# Nanobody swaps against a Sinomonas AraC family regulator

A proline in a surface loop marks this site on the target, an AraC family transcriptional regulator from Sinomonas, possibly represented here by a single domain. The binder was a nanobody, and both chains are numbered sequentially. All structures and outcomes came from computation, so real binding may differ.

Target sequence: MTEFRLEELTEQPTAVVRDRIPMDQLKSFFDNVYGTVMAALGKQGAQPVGPPFAKYTGMPSDTVDVEAGFPVEAGFTEGDGVSASTLPGGRVAAGTHLGPYEGLSETYQSMAAWIQGQGFAPGQAVWEVYMSDPGQEPDSSTWRTDVYWPVVETGAGSTPDRP

Starting nanobody: DVQLVESGGGSVQAGGSLRLSCAASGRTSRILVMAWFRQAPGKEREFVVAIDKLTGDTSYADSVKGRFTISVDNAKDTVYLQMNSLKPEDTAVYYCAAFTGYYPGADDVYYWGLGTQVTVSS

The predicted pose of the binder on its target:
């Protein structure tokens, strides 16, 4: 049973690699991305302020639009293939996914239904924060992935102008 | 696992229409997006259209926009591709695909059908 909630977030600076990746190359991207970001942070004497994350924007097609990396203090300087970006502030749906990553799709489906039941629509972006390290946690049934999904008002007092 | 079976392919004259179907079975509750891709002889597989099962949002390749329409019947776990104003360059094997999500370590994020042949003659 996954409980969902609405949260108000403050915008969070990030250091990321962003790309539009062919669907069959996601493993290669994830194998390298966090090491690339950590190396860039180390050159500046900086360090992450939280766990690694991945943010997906828009609908998948022949590619996926992904940015992955770490939250950081403001002032990170871009370089070495690593960009300064943000996780958006504002109202989000939040939930915790327990277990292997293969189950995330069912969590997303439950979350989307819950958002709609709250009178909102799911936004165009979603991000996952990886609270467990698979290298330190061999039992995937115990893994924790926090999911944040910005919401858009459908509002009883407003007319949706977008299909 | 998810299994996909396409149907509705065939031969048609340019300007004609065809409707493809793709029935999903297995762990269909994991499907987030249904898509169609196509591959002409000697060419790479190319994206045609996708539909988000949760939101109904669609994305079309420019070459088919305005001529092709995707729809989904969630009760039957079936997606349809209505192809109108067909051209000889639409000749290809059409593949249904199901996307069940991204995750670290995923190598291929689509499940694929075996394909159905569409031939458009001049």
């Amino acid at each position: 049973m996954t409980e969902f909630r609405l949260e108000e977030l403050t915008e969070q600076p990030t250091a990321v690699v962003r790309d539009r990746i062919p669907m069959d190359q996601l493993k290669s991207f994830f194998d390298n991305v966090y090491g690339t970001v950590m190396a860039a942070l180390g050159k500046q004497g900086a360090q992450p302020v939280g766990p690694p994350f991945a943010k997906y924007t828009g609908m998948p097609s022949d590619t996926v639009d992904v940015e992955a990396g770490f939250p950081v203090e403001a002032g990170f300087t871009e370089g070495d293939g690593v960009s300064a970006s943000t996780l958006p502030g504002g109202r989000v749906a939040a939930g915790t996914h327990l277990g292997p990553y293969e189950g995330l799709s069912e969590t997303y489906q439950s979350m989307a239904a819950w958002i709609q039941g709250q009178g909102f629509a799911p936004g165009q972006a979603v991000w996952e924060v990886y609270m467990s390290d698979p290298g330190q946690e061999p039992d995937s049934s115990t893994w924790r992935t926090d999911v944040y999904w910005p919401v858009v008002e459908t509002g009883a007092g407003s007319t949706p102008d977008r299909p | 696992d998810v299994q996909l079976v396409e149907s509705g392919g065939g031969s048609v004259q340019a300007g004609g229409s065809l409707r493809l179907s793709c029935a999903a079975s297995g762990r269909t509750s994991r499907i987030l997006v249904m898509a169609w891709f196509r591959q002409a002889p000697g060419k790479e597989r190319e994206f045609v259209v996708a539909i988000d099962k949760l939101t109904g949002d669609t994305s079309y390749a420019d070459s088919v926009k305005g001529r092709f329409t995707i729809s989904v019947d969630n009760a039957k776990d079936t997606v349809y591709l209505q192809m109108n104003s067909l051209k000889p360059e639409d000749t290809a094997v059409y593949y249904c695909a199901a996307f069940t999500g991204y995750y670290p370590g995923a190598d291929d994020v689509y499940y694929w059908g075996l394909g159905t042949q569409v031939t458009v003659s001049s």

At the start, the binder's Val33 and Phe99 rested on that proline, the target's Pro60. CDR3 reached into a nonpolar and aromatic patch nearby, while CDR1 lay along the target helix bearing Ser105 and Gln109.

## Step 1: Leu54Asn + Tyr102Glu

Carrying Leu54Asn + Tyr102Glu, the modelled complex appeared far less stable than the starting one. Leu54 in CDR2 had touched the target's Gln109, and Tyr102 in CDR3 had nestled among its Met23, Leu26, Tyr56 and Val64. The variant could not be placed reliably. A carboxylate in such greasy surroundings was a likely liability, though the swaps were not tested separately.

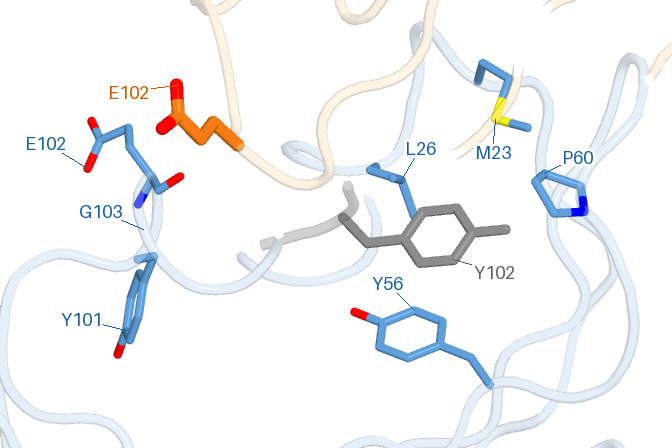
Tyr102Glu overlaid on the earlier pose near the target's Met23, Leu26 and Tyr56, with the old side chain gray, the new one orange and target residues blue. The close-ups each come from a single predicted structure, whose polar contacts are dashed; some don't hold up in repeat predictions, and the text doesn't count them.

## Step 2: Ser59Arg

The model suggested that Ser59Arg raised affinity. In CDR2, serine had only grazed the target's Met59, whereas arginine hydrogen-bonded to that residue's backbone and lay against the target's Ser61. Its reach apparently outweighed both the nearby positive charge of the target's Arg20 and the loss of some CDR1 contacts. The swap was kept.

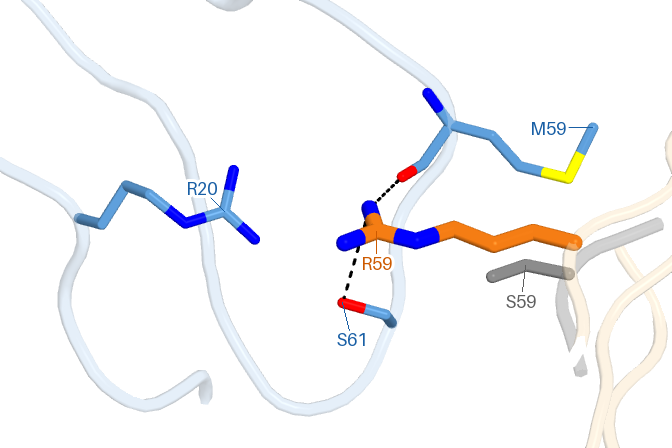
Ser59Arg beside the target's Arg20, Met59 and Ser61.

## Step 3: Gly56Arg + Phe99Thr + Tyr110His

This variant's affinity was estimated to be far below that of the best design so far. Gly56 in CDR2 had made no lasting contact. In CDR3, Phe99 had covered the target's Pro60, while Tyr110 had leaned on its Met23 and hydrogen-bonded to its Ser61 backbone. No dependable pose emerged, perhaps because smaller, more polar side chains covered this nonpolar surface poorly.

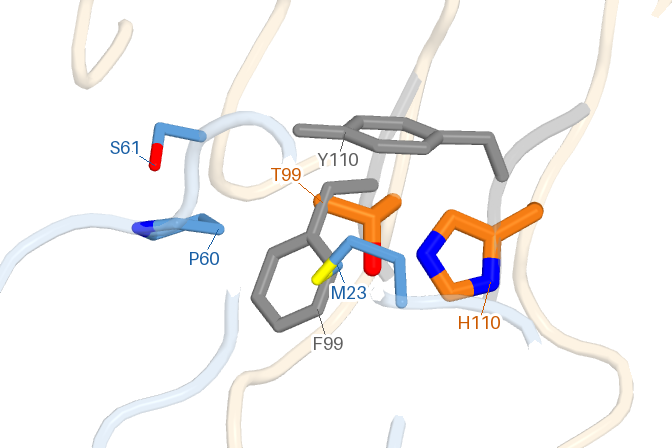
Tyr110His and Phe99Thr overlaid on the earlier pose, with the target's Met23, Pro60 and Ser61.

## Step 4: Val33Leu + Gly56Asp

Carrying Val33Leu + Gly56Asp, the binder was expected to attach more firmly. In CDR1, valine had touched the target's Met59 and Pro60, and leucine retained Pro60. Asp56, like the glycine before it, found no steady partner. Elsewhere, the binder's Leu32, Leu54 and Arg59 gained packing, while its Arg27 lost a salt bridge to the target's Glu106. The swapped residues' own contacts did not explain the gain. Both swaps were carried forward.

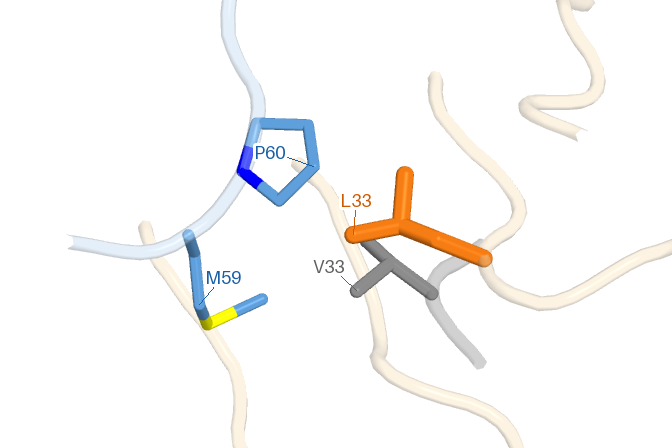
Val33Leu next to the target's Met59 and Pro60.

## Step 5: Asp52Tyr + Leu54Ile

With these CDR2 swaps, the computed complex appeared about as stable as the best design so far. Asp52 had hardly reached the target's Met59, but tyrosine packed against Met59, Pro60 and Arg162 and hydrogen-bonded to the Arg162 backbone. Meanwhile, isoleucine only brushed the target's Gln109 and Ala112, where leucine had sat snugly. Gain and loss may have cancelled, and neither swap was kept.

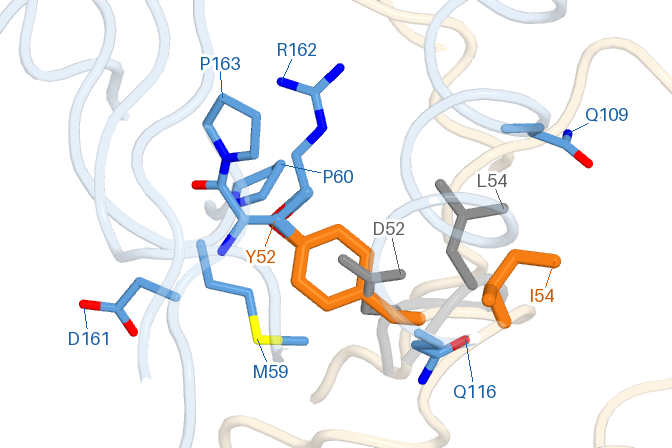
Leu54Ile and Asp52Tyr with the target's Met59, Pro60, Gln109, Gln116 and Arg162.

## Step 6: Phe99Tyr

The model suggested that Phe99Tyr left affinity much lower than before. The ring still rested on the target's Pro60, but the binder's Tyr102 lost its hold on the target's Met23, Tyr56 and Val64. The added hydroxyl may have crowded that bulky CDR3 neighbour. Renewed CDR1 contacts with the target's Glu106 did not compensate, and the swap was dropped.

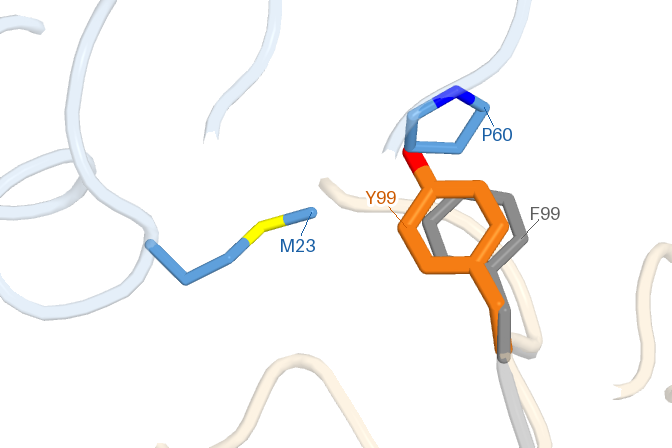
Phe99Tyr beside the target's Met23 and Pro60.

## Step 7: Arg30Lys + Phe99Tyr + Tyr102Val

This variant's affinity was estimated to exceed that of the best design so far. Tyr99 now touched the target's Met23 as well as Pro60. Val102 gave up those residues, which Tyr102 had contacted, but kept Leu26, Tyr56 and Val64 and added Phe30. In CDR1, Lys30 made a backbone hydrogen bond to the target's Ser105, which arginine had only skimmed.

Because Phe99Tyr alone had fared badly, its effect seemed to depend on context. Compact valine plausibly made room for the tyrosine, although Lys30 may also have contributed. All three swaps were kept.

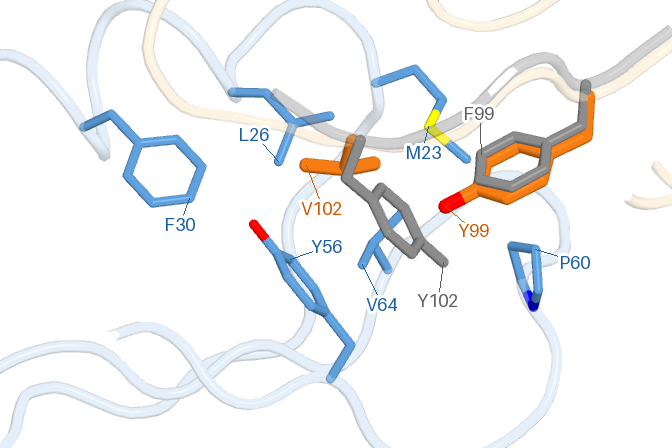
Tyr102Val and Phe99Tyr among the target's Met23, Leu26, Phe30, Tyr56, Pro60 and Val64.

## Step 8: Tyr103Phe + Pro104Phe

Carrying these CDR3 swaps, the binder was predicted to attach far less firmly. Tyr103 had lain on the target's Tyr101 and Glu102, but Phe103 moved into the patch around Leu26 and Tyr56, which the binder's Val102 then lost. Phe104 kept proline's partners, the target's Phe30, Tyr101 and Tyr130. Losing the rigid proline or the tyrosine hydroxyl may have let the loop rearrange. The variant was set aside.

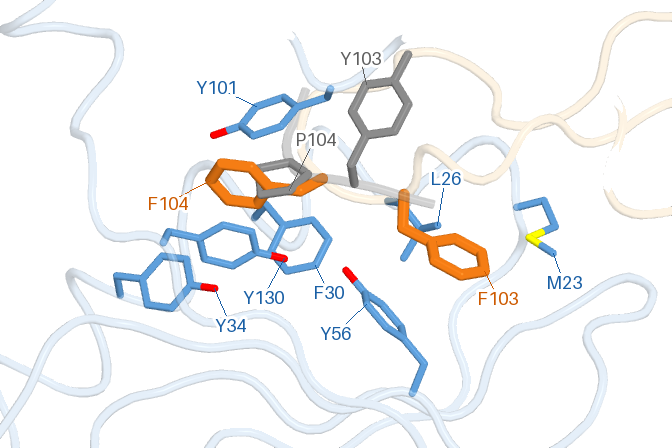
Tyr103Phe and Pro104Phe with the target's Leu26, Phe30, Tyr56, Tyr101 and Tyr130.

## Step 9: Leu33Tyr + Tyr103His + Asp107Tyr

With these swaps, the modelled complex appeared much less stable than the best design so far. Tyr33 kept leucine's contacts with the target's Met59 and Pro60. His103 stayed on the target's Tyr101, traded Glu102 for Leu104 and hydrogen-bonded to Glu128. Tyr107 in CDR3 packed against the target's Leu26, Lys27 and Phe30, where aspartate had made little contact. However, the binder's Leu54 came away from the target's Tyr108, Gln109 and Gln116, suggesting that the added bulk had shifted the nanobody.

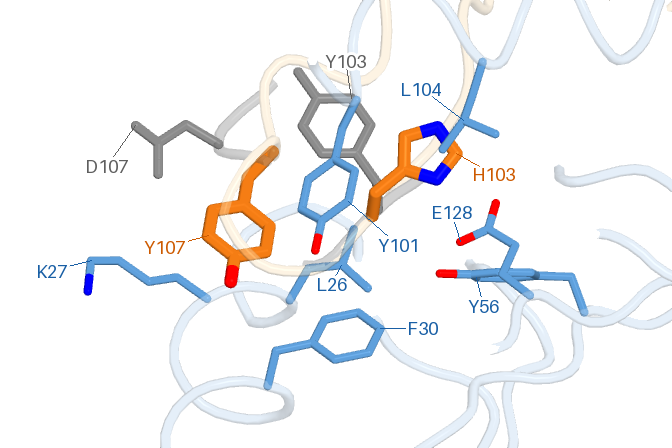
Tyr103His and Asp107Tyr near the target's Leu26, Lys27, Phe30, Tyr101, Leu104 and Glu128.

## Step 10: Leu54Phe + Thr100Leu + Val102Leu

The model suggested that these swaps lowered affinity sharply, and it settled on no clear pose. Leu54 had fitted against the target's Tyr108, Gln109 and Ala112, Thr100 in CDR3 had grazed its Ser105, and Val102 had occupied the nonpolar patch. Every swap added volume, so crowding was plausible, but none could be singled out.

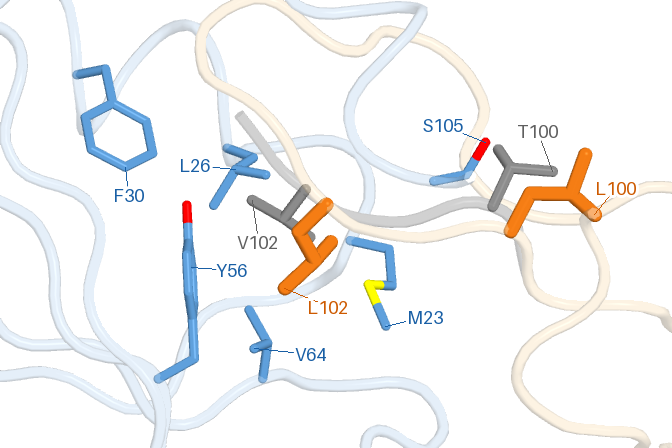
Val102Leu and Thr100Leu with the target's Leu26, Phe30, Tyr56, Val64 and Ser105.

## Step 11: Ala50Met

The Ala50Met variant's affinity was estimated to be far below that of the best design so far. Alanine in CDR2 had sat just within reach of the target's Met59 and Pro60, and methionine left no trustworthy pose. Light contact evidently did not mean spare room: the longer side chain probably collided with the target loop or with neighbouring binder residues.

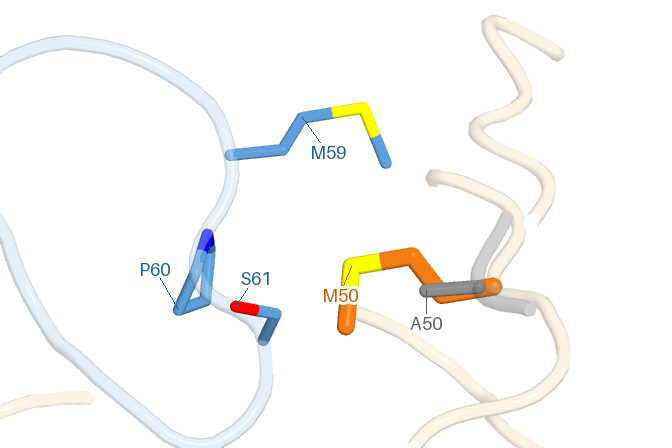
Ala50Met beside the target's Met59, Pro60 and Ser61.

## Step 12: Ala50Pro + Ile51Arg + Tyr99Arg

Carrying these swaps, the binder was expected to attach much less firmly, and its placement was uncertain. Ala50 and Ile51 in CDR2 had only skirted the target's Met59, whereas Tyr99 had covered its Met23 and Pro60. Proline could have distorted the CDR2 strand, and either arginine could have put charge into nonpolar surroundings.

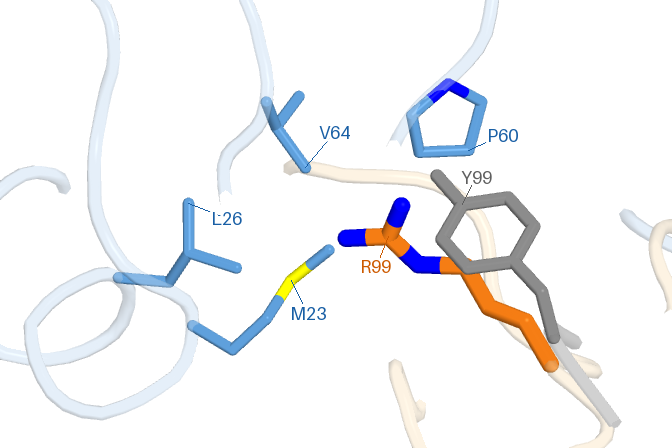
Tyr99Arg overlaid on the earlier pose, with the target's Met23, Leu26, Pro60 and Val64.

## Step 13: Asp52Glu + Gly105Ser

With Asp52Glu + Gly105Ser, the computed complex appeared far less stable than the best design so far. Asp52 had scarcely touched the target's Met59, and Gly105 in CDR3 had lacked a steady partner, so contacts did not explain why no reliable pose remained. The glycine may have allowed a backbone turn that serine disfavored.

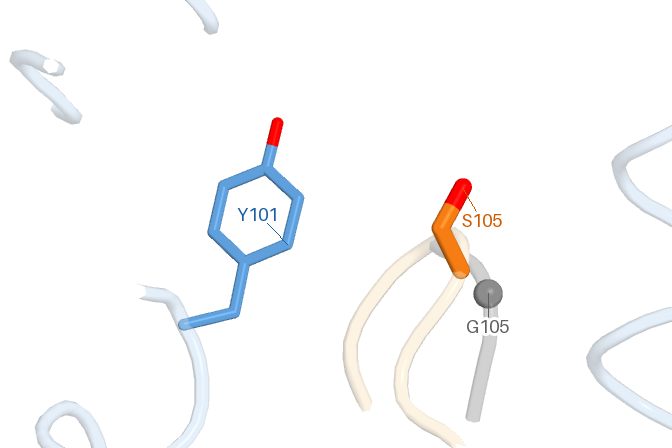
Gly105Ser near the target's Tyr101.

## Step 14: Ile51Thr + Tyr99Val + Val102Leu

The model suggested that these swaps left affinity far lower than before. Thr51, like isoleucine, only brushed the target's Met59. Val99 kept the target's Met23 but lost Pro60. Leu102 held Leu26 and shifted toward Met23 and Pro60, abandoning the target's Phe30, Tyr56 and Val64. A small residue at 99 with a larger one at 102 seemed to fill the patch less well, despite new contacts elsewhere.

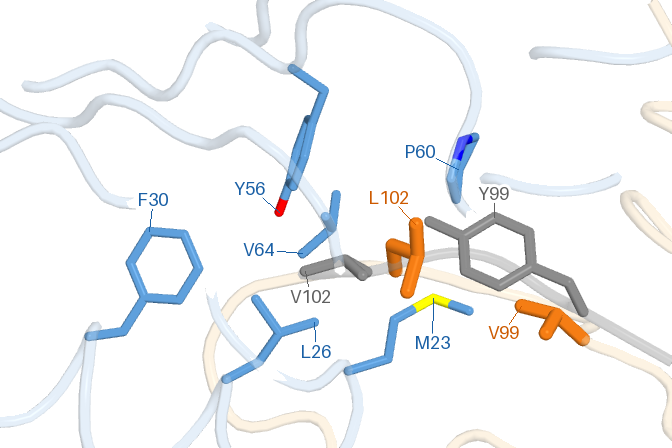
Val102Leu and Tyr99Val among the target's Met23, Leu26, Phe30, Tyr56, Pro60 and Val64.

## Step 15: Leu32Pro + Pro104Val + Asp107Ser

This variant's affinity was estimated to fall far short of the best design so far, with no convincing pose. Leu32 in CDR1 had rested on the target's Ser105 and Tyr108, Pro104 had sat among its Phe30, Tyr101 and Tyr130, and Asp107 had lightly touched its Met23 and Lys27. Adding a proline to one loop and removing one from another may have reshaped both.

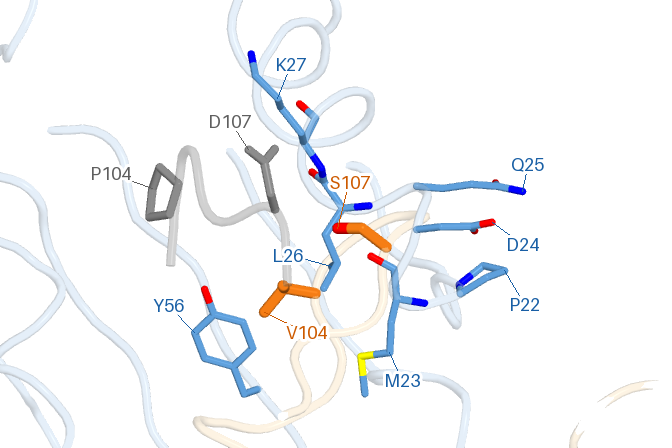
Pro104Val and Asp107Ser overlaid on the earlier pose, near the target's Met23, Leu26, Lys27 and Tyr56.

## The resulting design

The overall best came from step 7 and carried Arg30Lys + Val33Leu + Gly56Asp + Ser59Arg + Phe99Tyr + Tyr102Val. Its predicted binding was far stronger than the starting nanobody's, with a confidently modelled interface.

Final nanobody: DVQLVESGGGSVQAGGSLRLSCAASGRTSKILLMAWFRQAPGKEREFVVAIDKLTDDTRYADSVKGRFTISVDNAKDTVYLQMNSLKPEDTAVYYCAAYTGVYPGADDVYYWGLGTQVTVSS

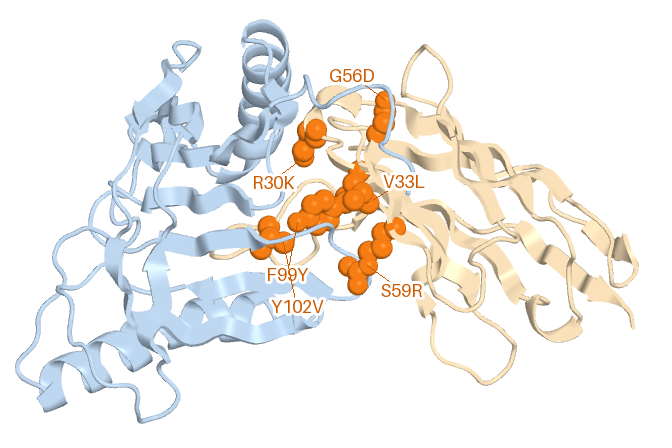
The final complex, with the target pale blue, the binder pale orange and side chains that differ from the start as orange spheres.

## What this target wants

The predictions favored a closely fitted, largely nonpolar CDR3. Binder position 99 suited an aromatic ring over the target's Pro60, and tyrosine paid off there only alongside Val102 and Lys30. Val102 fitted the target's Leu26, Phe30, Tyr56 and Val64. The binder's Tyr103 and Pro104 covered the area around the target's Tyr101, while its Val109 and Tyr110 covered Met23.

Outside CDR3, the favored design had leucines at 32 and 54 against the target's Tyr108 helix, CDR1 backbone hydrogen bonds to Ser105 and Gln109, and Leu33 and a long, hydrogen-bonding Arg59 on the loop containing Pro60.

The clearest things to avoid were methionine in place of the small Ala50, and Tyr99 together with Tyr102. Combined swaps gave weaker evidence against charge at 99 or 102, leucine at 102, and replacing the binder's Tyr103, Pro104 or Gly105.